# Swapping residues on a nanobody against a Panacea domain-containing protein

Our target was a Panacea domain-containing protein from Bacillales.

Target sequence: MAYNAVNVASNIINNMHEKNLPLDHIKLQKLLYFFAVEYFKLNENFPFKQQIEKWKLGPVVRDVYNEYKFKGSSSIESPTVQFTFEDGIFKTSKIKSEELTYADEALLNEIIDKYGVLNSFRLVDITHEEDVWKEAKSKIEKREENLFYTNEDFNRIIGSTVNGE

Starting nanobody: QVQLQESGGGLVQAGGSLRLSCAASERTFRRYLMGWFRQAPGREREFLAQIMPKGRSTYYAESVKDRTTISRDNAKNTVYLEMNNLNADDTGIYFCAALGGLTLLRRGRFDYWGQGTQVTVSS

Backbone model:
Amino acid sequence: MAYNAVNVASNIINNMHEKNLPLDHIKLQKLLYFFAVEYFKLNENFPFKQQIEKWKLGPVVRDVYNEYKFKGSSSIESPTVQFTFEDGIFKTSKIKSEELTYADEALLNEIIDKYGVLNSFRLVDITHEEDVWKEAKSKIEKREENLFYTNEDFNRIIGSTVNGE
Amino acid sequence: QVQLQESGGGLVQAGGSLRLSCAASERTFRRYLMGWFRQAPGREREFLAQIMPKGRSTYYAESVKDRTTISRDNAKNTVYLEMNNLNADDTGIYFCAALGGLTLLRRGRFDYWGQGTQVTVSS
Repeated sequence: MAYNAVNVASNIINNMHEKNLPLDHIKLQKLLYFFAVEYFKLNENFPFKQQIEKWKLGPVVRDVYNEYKFKGSSSIESPTVQFTFEDGIFKTSKIKSEELTYADEALLNEIIDKYGVLNSFRLVDITHEEDVWKEAKSKIEKREENLFYTNEDFNRIIGSTVNGE
Repeated sequence: QVQLQESGGGLVQAGGSLRLSCAASERTFRRYLMGWFRQAPGREREFLAQIMPKGRSTYYAESVKDRTTISRDNAKNTVYLEMNNLNADDTGIYFCAALGGLTLLRRGRFDYWGQGTQVTVSS
């Protein structure tokens, strides 16, 4: 059963805030991506309902981008609010966290502890050094859409870091 | 820290098969991506195969994929390499290796290596 990446984004935001670590929209996307790669290594399936796209500044989950794009360069300190219509009433509420399993929560904490302390430029650089992103670079520059990270891409990312050495 | 010990090497006749085993330390094995490499005298170490922690996904070097199988038994903390239709070019030291850390922050290669087991293919 796949997680909603927008809800996992709330897990990341709350965890980063609790640890007093600064978080912008670029870092949020990279932490989601790193979680997805490591999750895929351990579970051999993709963790999110949403796909991850190849953008100029690396991997992006579009739904998460759409929820946080109005923050611009501002720090994200809490999940954004959603406006919903429930039981005939217009409501606002913060986007809820996912109910992660114990193992997946531990993985997310490890990701945040290791990657969350790095600045956004270093995280982008890590993703730009992957052959999977480099091979798509010209299409990204031409603003082609729907450039997704596939299961084969994840296999290559994991394999290329350990293959041919 | 994982400790790795290869076994099953030795002299094999051309056209034959080999089955190597690599025993790993018990507590961490199932979280490790495992691989097999080999090195012939005077040549660089060559990647052969890798298998993901759960054992569902494998990846093989193109040069050997048609005659090579990697597998693992997580209950026995063991990874295996089977290779068929051996020839003299398959002679070398075969190593198993393990990677357990976060994929994207590491410096790129397997963290832990066995001592290797010699495989010699005779005509």

Nothing was measured in a lab: every structure and every effect came from a computer prediction.

## P53→S

With P53→S on the binder, predicted binding stayed about level with the start. Proline had rested against target K41, whereas serine hydrogen-bonded to the backbone of K41 and L42. That looked like an even trade, and the starting design remained the current lead.

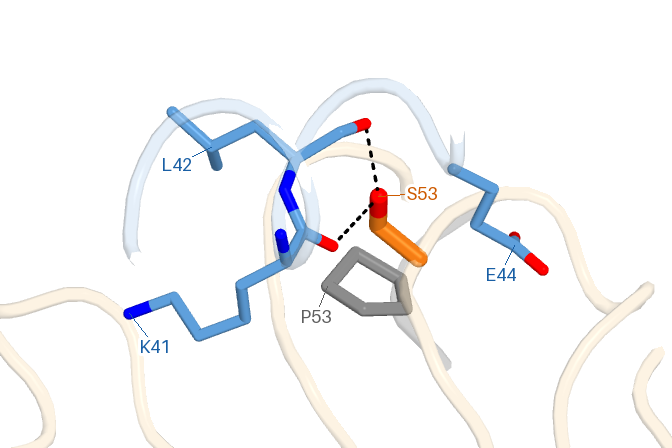
P53→S, with the old side chain in gray, the new one in orange, and target K41, L42 and E44 in blue. Only one of the repeated predictions is pictured each time, with dashes for its possible hydrogen bonds; only those that persist from model to model count as bonds in the text.

## G55→K + L104→I

Bearing G55→K + L104→I, the binder was predicted to bind far less strongly. G55 had made a backbone hydrogen bond to target E44, while L104 lay against target F34, V37 and Y115. This variant could not be placed reliably on the target. Losing glycine's flexibility or adding a branch near the backbone might have strained a loop, but we could not separate the two.

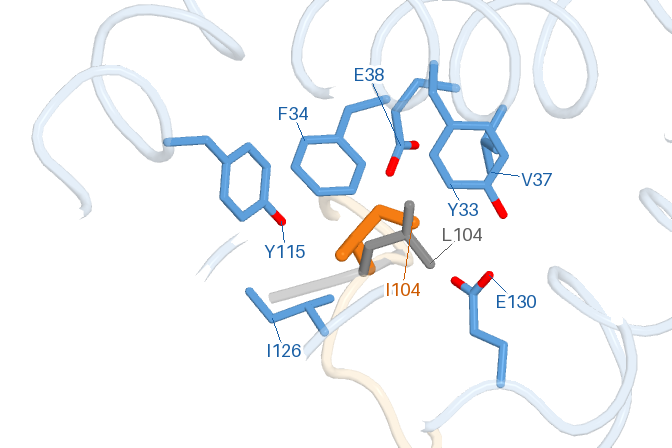
L104→I near target F34, V37, E38 and Y115.

## L104→F

Once L104→F was made, the modelled interaction was undermined. Leucine had combined hydrophobic packing with backbone hydrogen bonds to target E38 and Y115. Phenylalanine gave no trustworthy arrangement to compare, so the contacts left this loss unexplained. The starting design stayed.

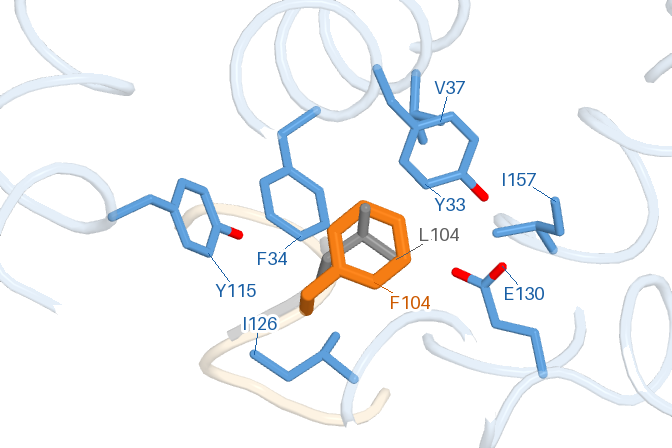
L104→F among target F34, V37, Y115, I126 and I157.

## S57→R + G108→N

S57→R + G108→N sent predicted binding far below the current lead's. S57 had hydrogen-bonded to target E44 through both backbone and side chain, and G108 had bonded backbone to backbone with target V162. The new complex was too uncertain to read. Either larger residue might have crowded those close approaches.

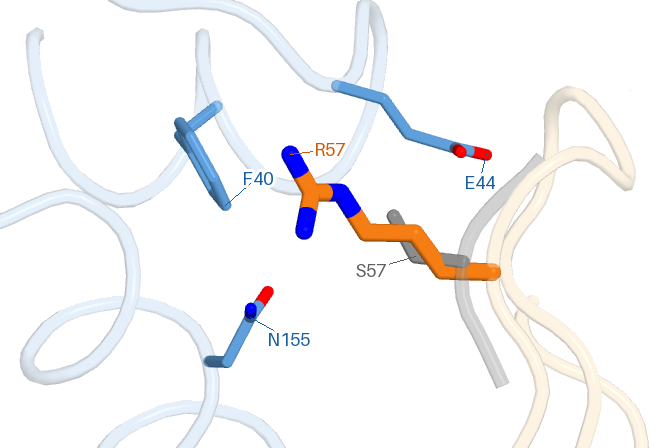
S57→R beside target F40, E44 and N155.

## R109→E

Carrying R109→E, the binder was expected to bind more strongly, and it became the current lead. In the binder's CDR3 loop, arginine had only grazed target T161 and V162, and glutamate merely brushed V162. Binder L104 even lost its packing against target Y115. The reversed charge may have acted indirectly, but the contacts did not explain the gain.

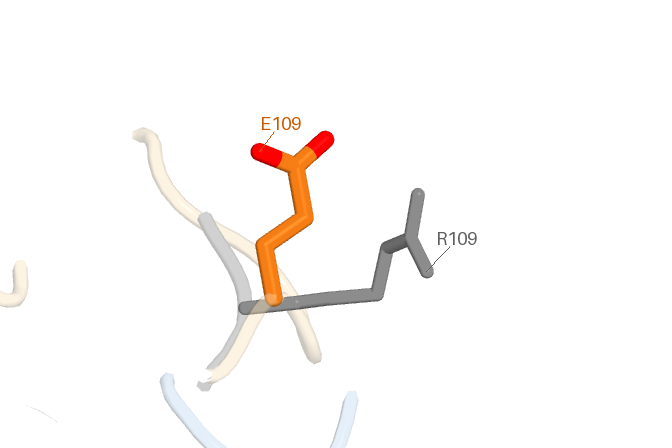
R109→E, with the old binder laid onto the new pose and no target residue close enough to draw.

## R56→K

After R56→K, the predicted interaction was essentially preserved. Lysine kept the packing and backbone hydrogen bond with target E44, but lacked arginine's bond to the backbone of target N43. A backbone bond between binder G108 and target T161 also went. Neither seemed essential, and the current lead was unchanged.

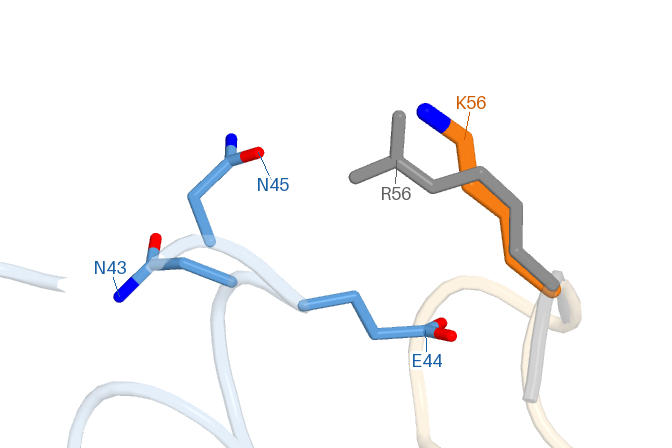
R56→K next to target N43, E44 and N45.

## L104→F, with E109 present

L104→F on the current lead left predicted binding flat. Leucine had touched target F34, V37 and T161, and the ring also reached Y115, I126 and I157. Against that, it lost the backbone bond to target E38, binder T103 left target I158, and binder G108 lost its bond to target V162. Gains and losses may have cancelled, and the swap was not kept. It had hurt the starting design, so the surrounding sequence apparently mattered.

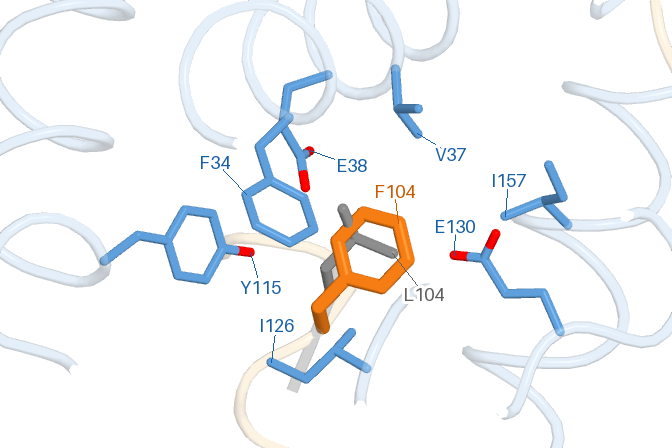
L104→F with target F34, V37, E38, Y115, I126 and I157.

## K54→H

With K54→H, the binder was computed to bind far more weakly. In the CDR2 loop, lysine had lain along target N43 and E44, its backbone hydrogen-bonded to E44. Histidine yielded no dependable placement. Perhaps a short, rigid ring could not stand in for a flexible, positive chain beside that glutamate.

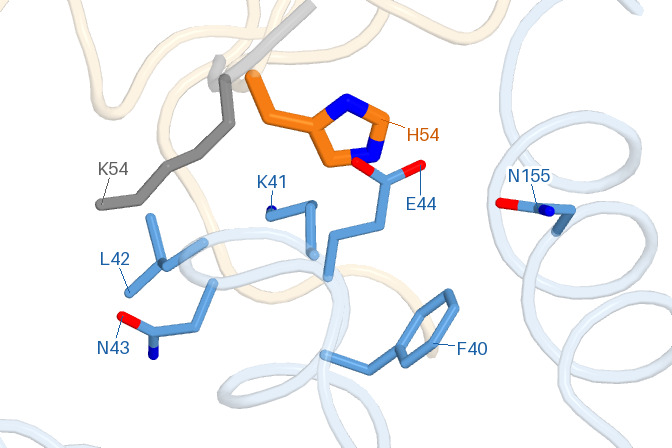
K54→H beside target F40 through E44, and N155.

## F110→Y

Once F110→Y was made, the predicted interaction was strengthened. Phenylalanine had leaned on target V162. Tyrosine kept that contact and added both packing and a hydrogen bond with target N163, which also gained a bond from binder Q50. The likely lesson was that a hydroxyl could engage a neighboring amide while the ring went on packing. This variant became the current lead.

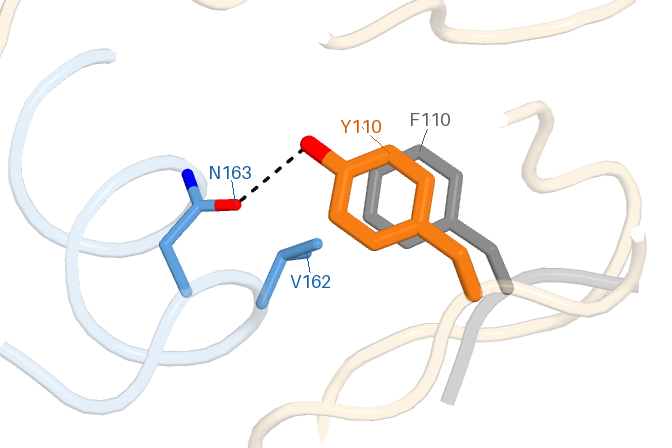
F110→Y against target V162 and N163.

## G100→P + R107→P

G100→P + R107→P brought predicted binding down. G100 had had no consistent partner, but R107 had formed a salt bridge with target E129. The prolines only skimmed the target. Nearby contacts shifted too: binder L102, for example, gained target L42 but lost E38 and E110. The missing salt bridge or a stiffened CDR3 could have been responsible, and neither swap was kept.

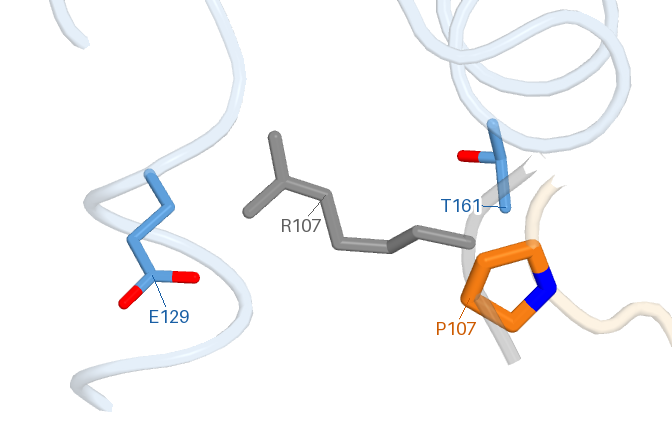
R107→P near target E129 and T161.

## K54→H, with Y110 present

Bearing K54→H, this binder too was predicted to bind far less strongly. Lysine had still been holding target N43 and E44, and histidine again left the complex unresolved. The improvement in CDR3 evidently could not compensate for this change in CDR2.

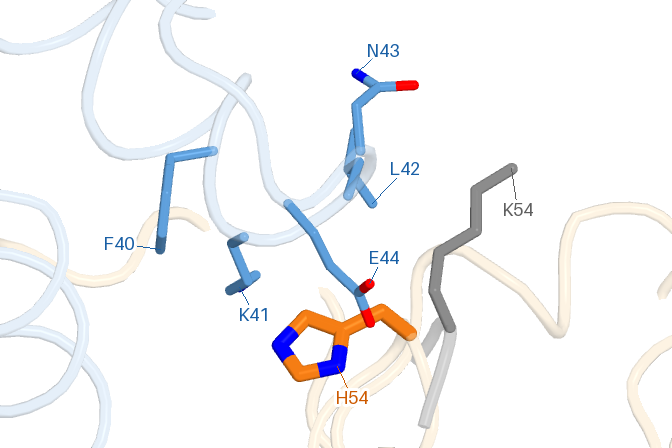
K54→H alongside target F40, K41, L42, N43 and E44.

## T103→I

With T103→I in place, the modelled interaction grew stronger. Threonine had touched target K41 and V162 and hydrogen-bonded to E38 through its hydroxyl. Isoleucine gave up that bond, kept the backbone bond to E38, and extended the packing to target I158 and T161.

Around it, binder L33, S57 and L104 gained packing on target V162, E44 and Y115 respectively, although L104 left target V37 and binder L105 left target K114. This largely nonpolar patch seemed to value hydrocarbon over a hydroxyl. The variant became the current lead.

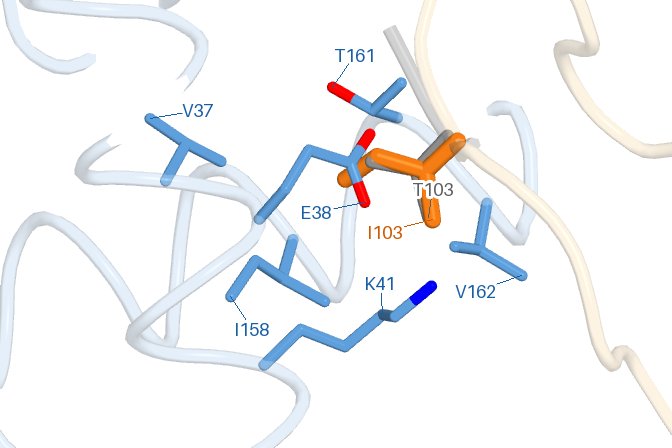
T103→I among target E38, K41, I158, T161 and V162.

## R56→K, with I103 and Y110 present

R56→K again left predicted binding about level. Lysine held on to target E44 and lost the bond to the N43 backbone, while binder S57 and I103 shed packing on target E44 and T161 respectively. Either long, basic residue appeared adequate, and the current lead kept arginine.

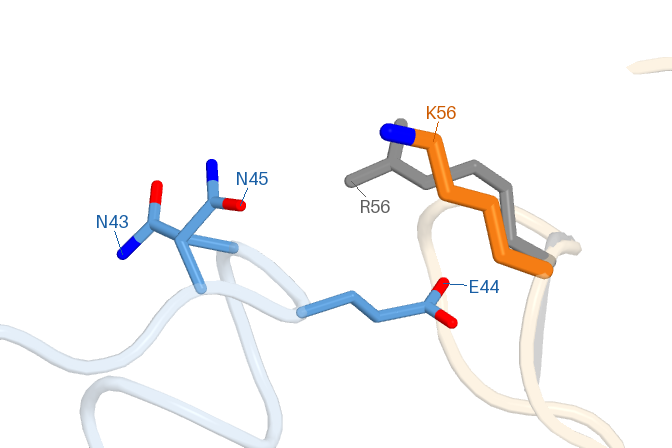
R56→K near target N43, E44 and N45.

## I103→R

Carrying I103→R, the binder was expected to bind far more weakly. Where isoleucine had nestled against target K41, I158, T161 and V162, arginine made only glancing contact with E38, K41 and K114. Binder L102 and L104 each lost an interaction with target Y115 as well. A nearby glutamate was no guarantee of a salt bridge, and the long, charged chain probably fitted the nonpolar patch poorly.

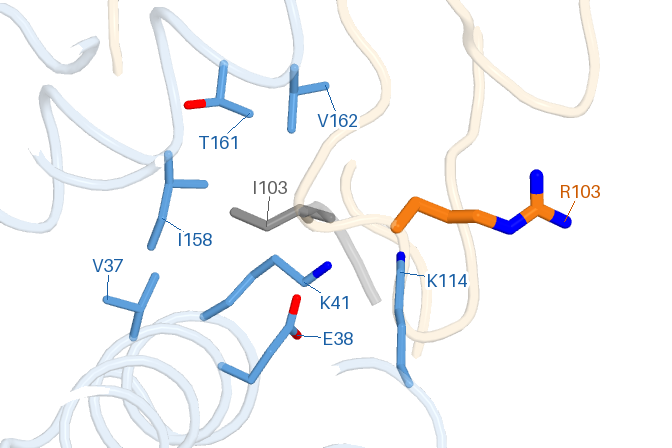
I103→R with target E38, K41, K114, I158, T161 and V162.

## M52→K + K54→R

Once M52→K + K54→R were made, the predicted interaction was severely undermined, despite new hydrogen bonds from K52 to target N155 and from R54 to target N43. Methionine's contact with target K41 disappeared, and farther away binder L33, Q50 and Y110 lost interactions with target V162 or N163. Placing a charge against target F40 and I158 may have been costly, but neither swap was tested alone.

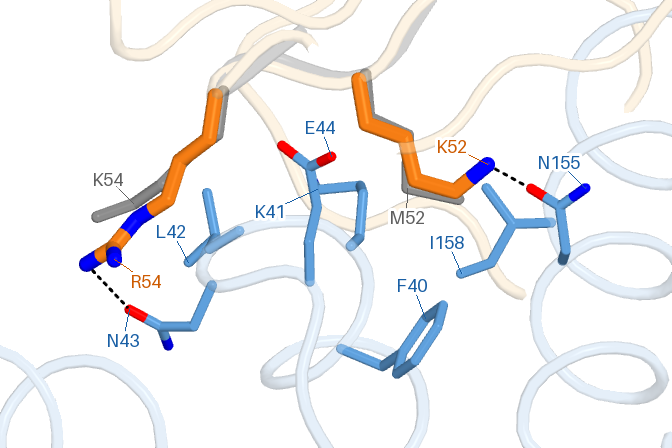
M52→K + K54→R near target F40, K41, N43, E44, N155 and I158.

## G101→A

G101→A on the binder lowered predicted binding. Alanine kept glycine's backbone hydrogen bond to target K41, yet binder S57, L102 and Y110 lost packing on target E44, Y115 and N163 respectively. Those scattered losses suggested that even a methyl group could change how the loop sat. Glycine stayed.

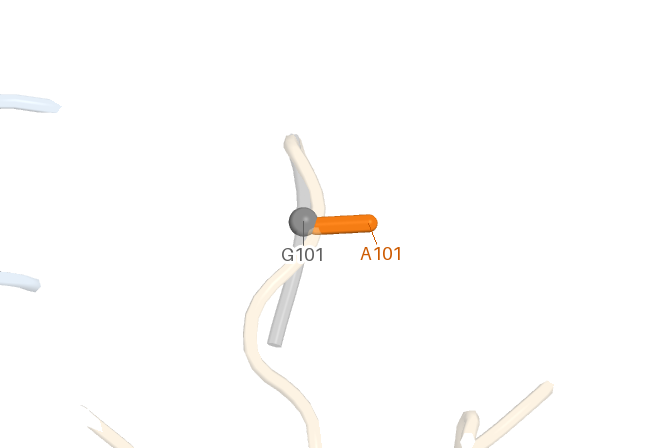
G101→A, with no target residue near enough to be drawn.

## G108→L

Bearing G108→L, the binder was predicted to bind less strongly. Leucine touched target N163 and G164, but glycine's backbone bond to V162 was gone. That bond had vanished in an earlier variant without a net penalty, so the cost here may instead have come from bulk or lost flexibility. The current lead stood.

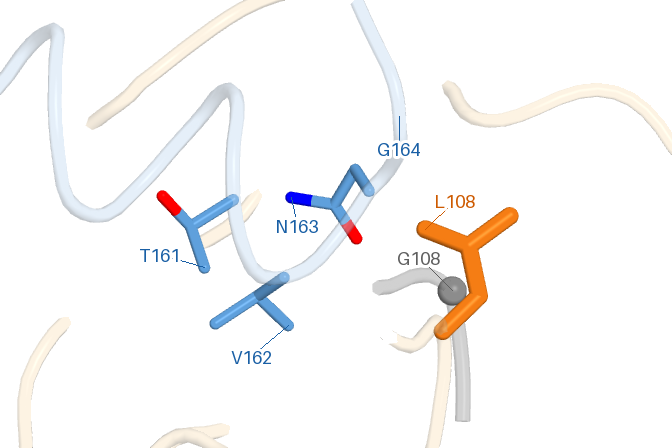
G108→L beside target T161, V162, N163 and G164.

## Y59→F + L104→F

Once Y59→F + L104→F were made, the predicted interaction was strengthened, and both swaps were kept. F59 retained tyrosine's contacts with target R156 and G159 and added E165. At binder position 104, leucine had touched target F34 and Y115, while phenylalanine also reached V37, I126, I157 and T161 and kept the backbone bond to Y115. Binder S57 lost its packing on target E44.

Fuller occupation of a hydrophobic pocket was a tempting explanation. But L104→F alone had been harmful or neutral in earlier backgrounds, and Y59→F was never tried alone, so the credit belonged to the pair.

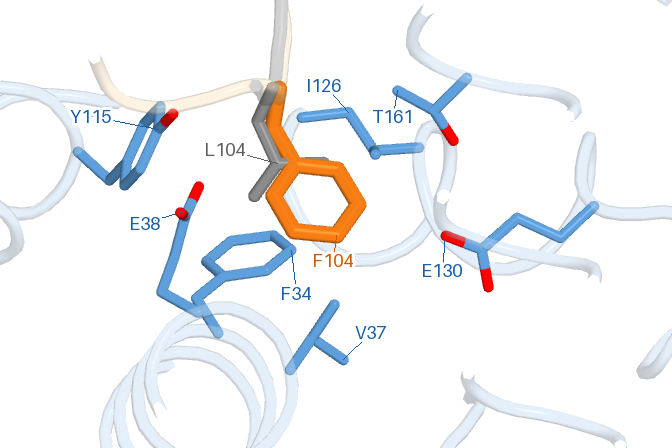
L104→F surrounded by target F34, V37, Y115, I126 and T161.

## Y59→F + T103→I + L104→F + R109→E + F110→Y

Together, these swaps gave the best design overall, with a confidently modelled interface and predicted binding far better than at the start.

Final nanobody: QVQLQESGGGLVQAGGSLRLSCAASERTFRRYLMGWFRQAPGREREFLAQIMPKGRSTFYAESVKDRTTISRDNAKNTVYLEMNNLNADDTGIYFCAALGGLIFLRRGEYDYWGQGTQVTVSS

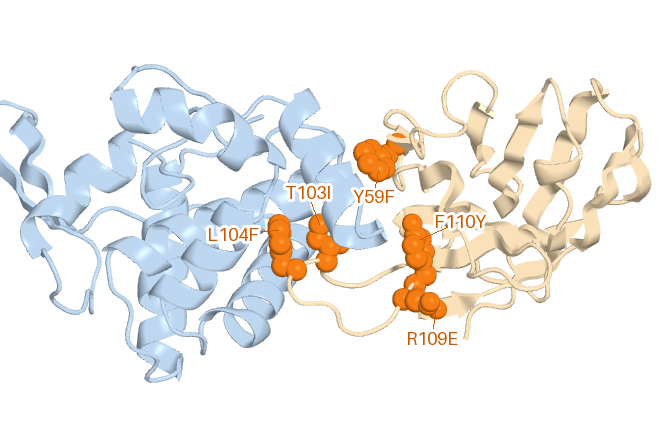
The whole final complex, with the target in pale blue, the binder in pale orange, and the side chains that differ from the start as orange spheres.

So what did this target want from a binder? The predictions favored a hydrophobic stretch of CDR3 laid against its helices. Binder L102 met target I111 and Y115, I103 covered target I158 and V162, and L105 met target Y115 and I126. Position 104 occupied the pocket around target F34 and V37, where phenylalanine came out ahead only in the variant that also brought F59. Backbone hydrogen bonds to target E38, K41 and Y115 pinned this stretch. At binder position 110, the preference was for a ring with a hydroxyl, serving both target V162 and N163.

In CDR2, the favored designs gripped target E44 with the backbone of residues 54 to 57, and kept a nonpolar M52, a lysine at 54, and small residues at 55 and 57. Serine at 53 and lysine at 56 were tolerated. At the edge of the interface, glutamate beat arginine at binder position 109 for reasons that stayed unclear.

On the binder, the predictions argued against arginine at 103, histidine at 54, and enlarging the glycines at 101 and 108. Less certainly, because those swaps came in pairs, they also disfavored a charge at 52 and prolines in CDR3. A new hydrogen bond was not enough by itself, and seemed to pay best when the existing packing around it survived.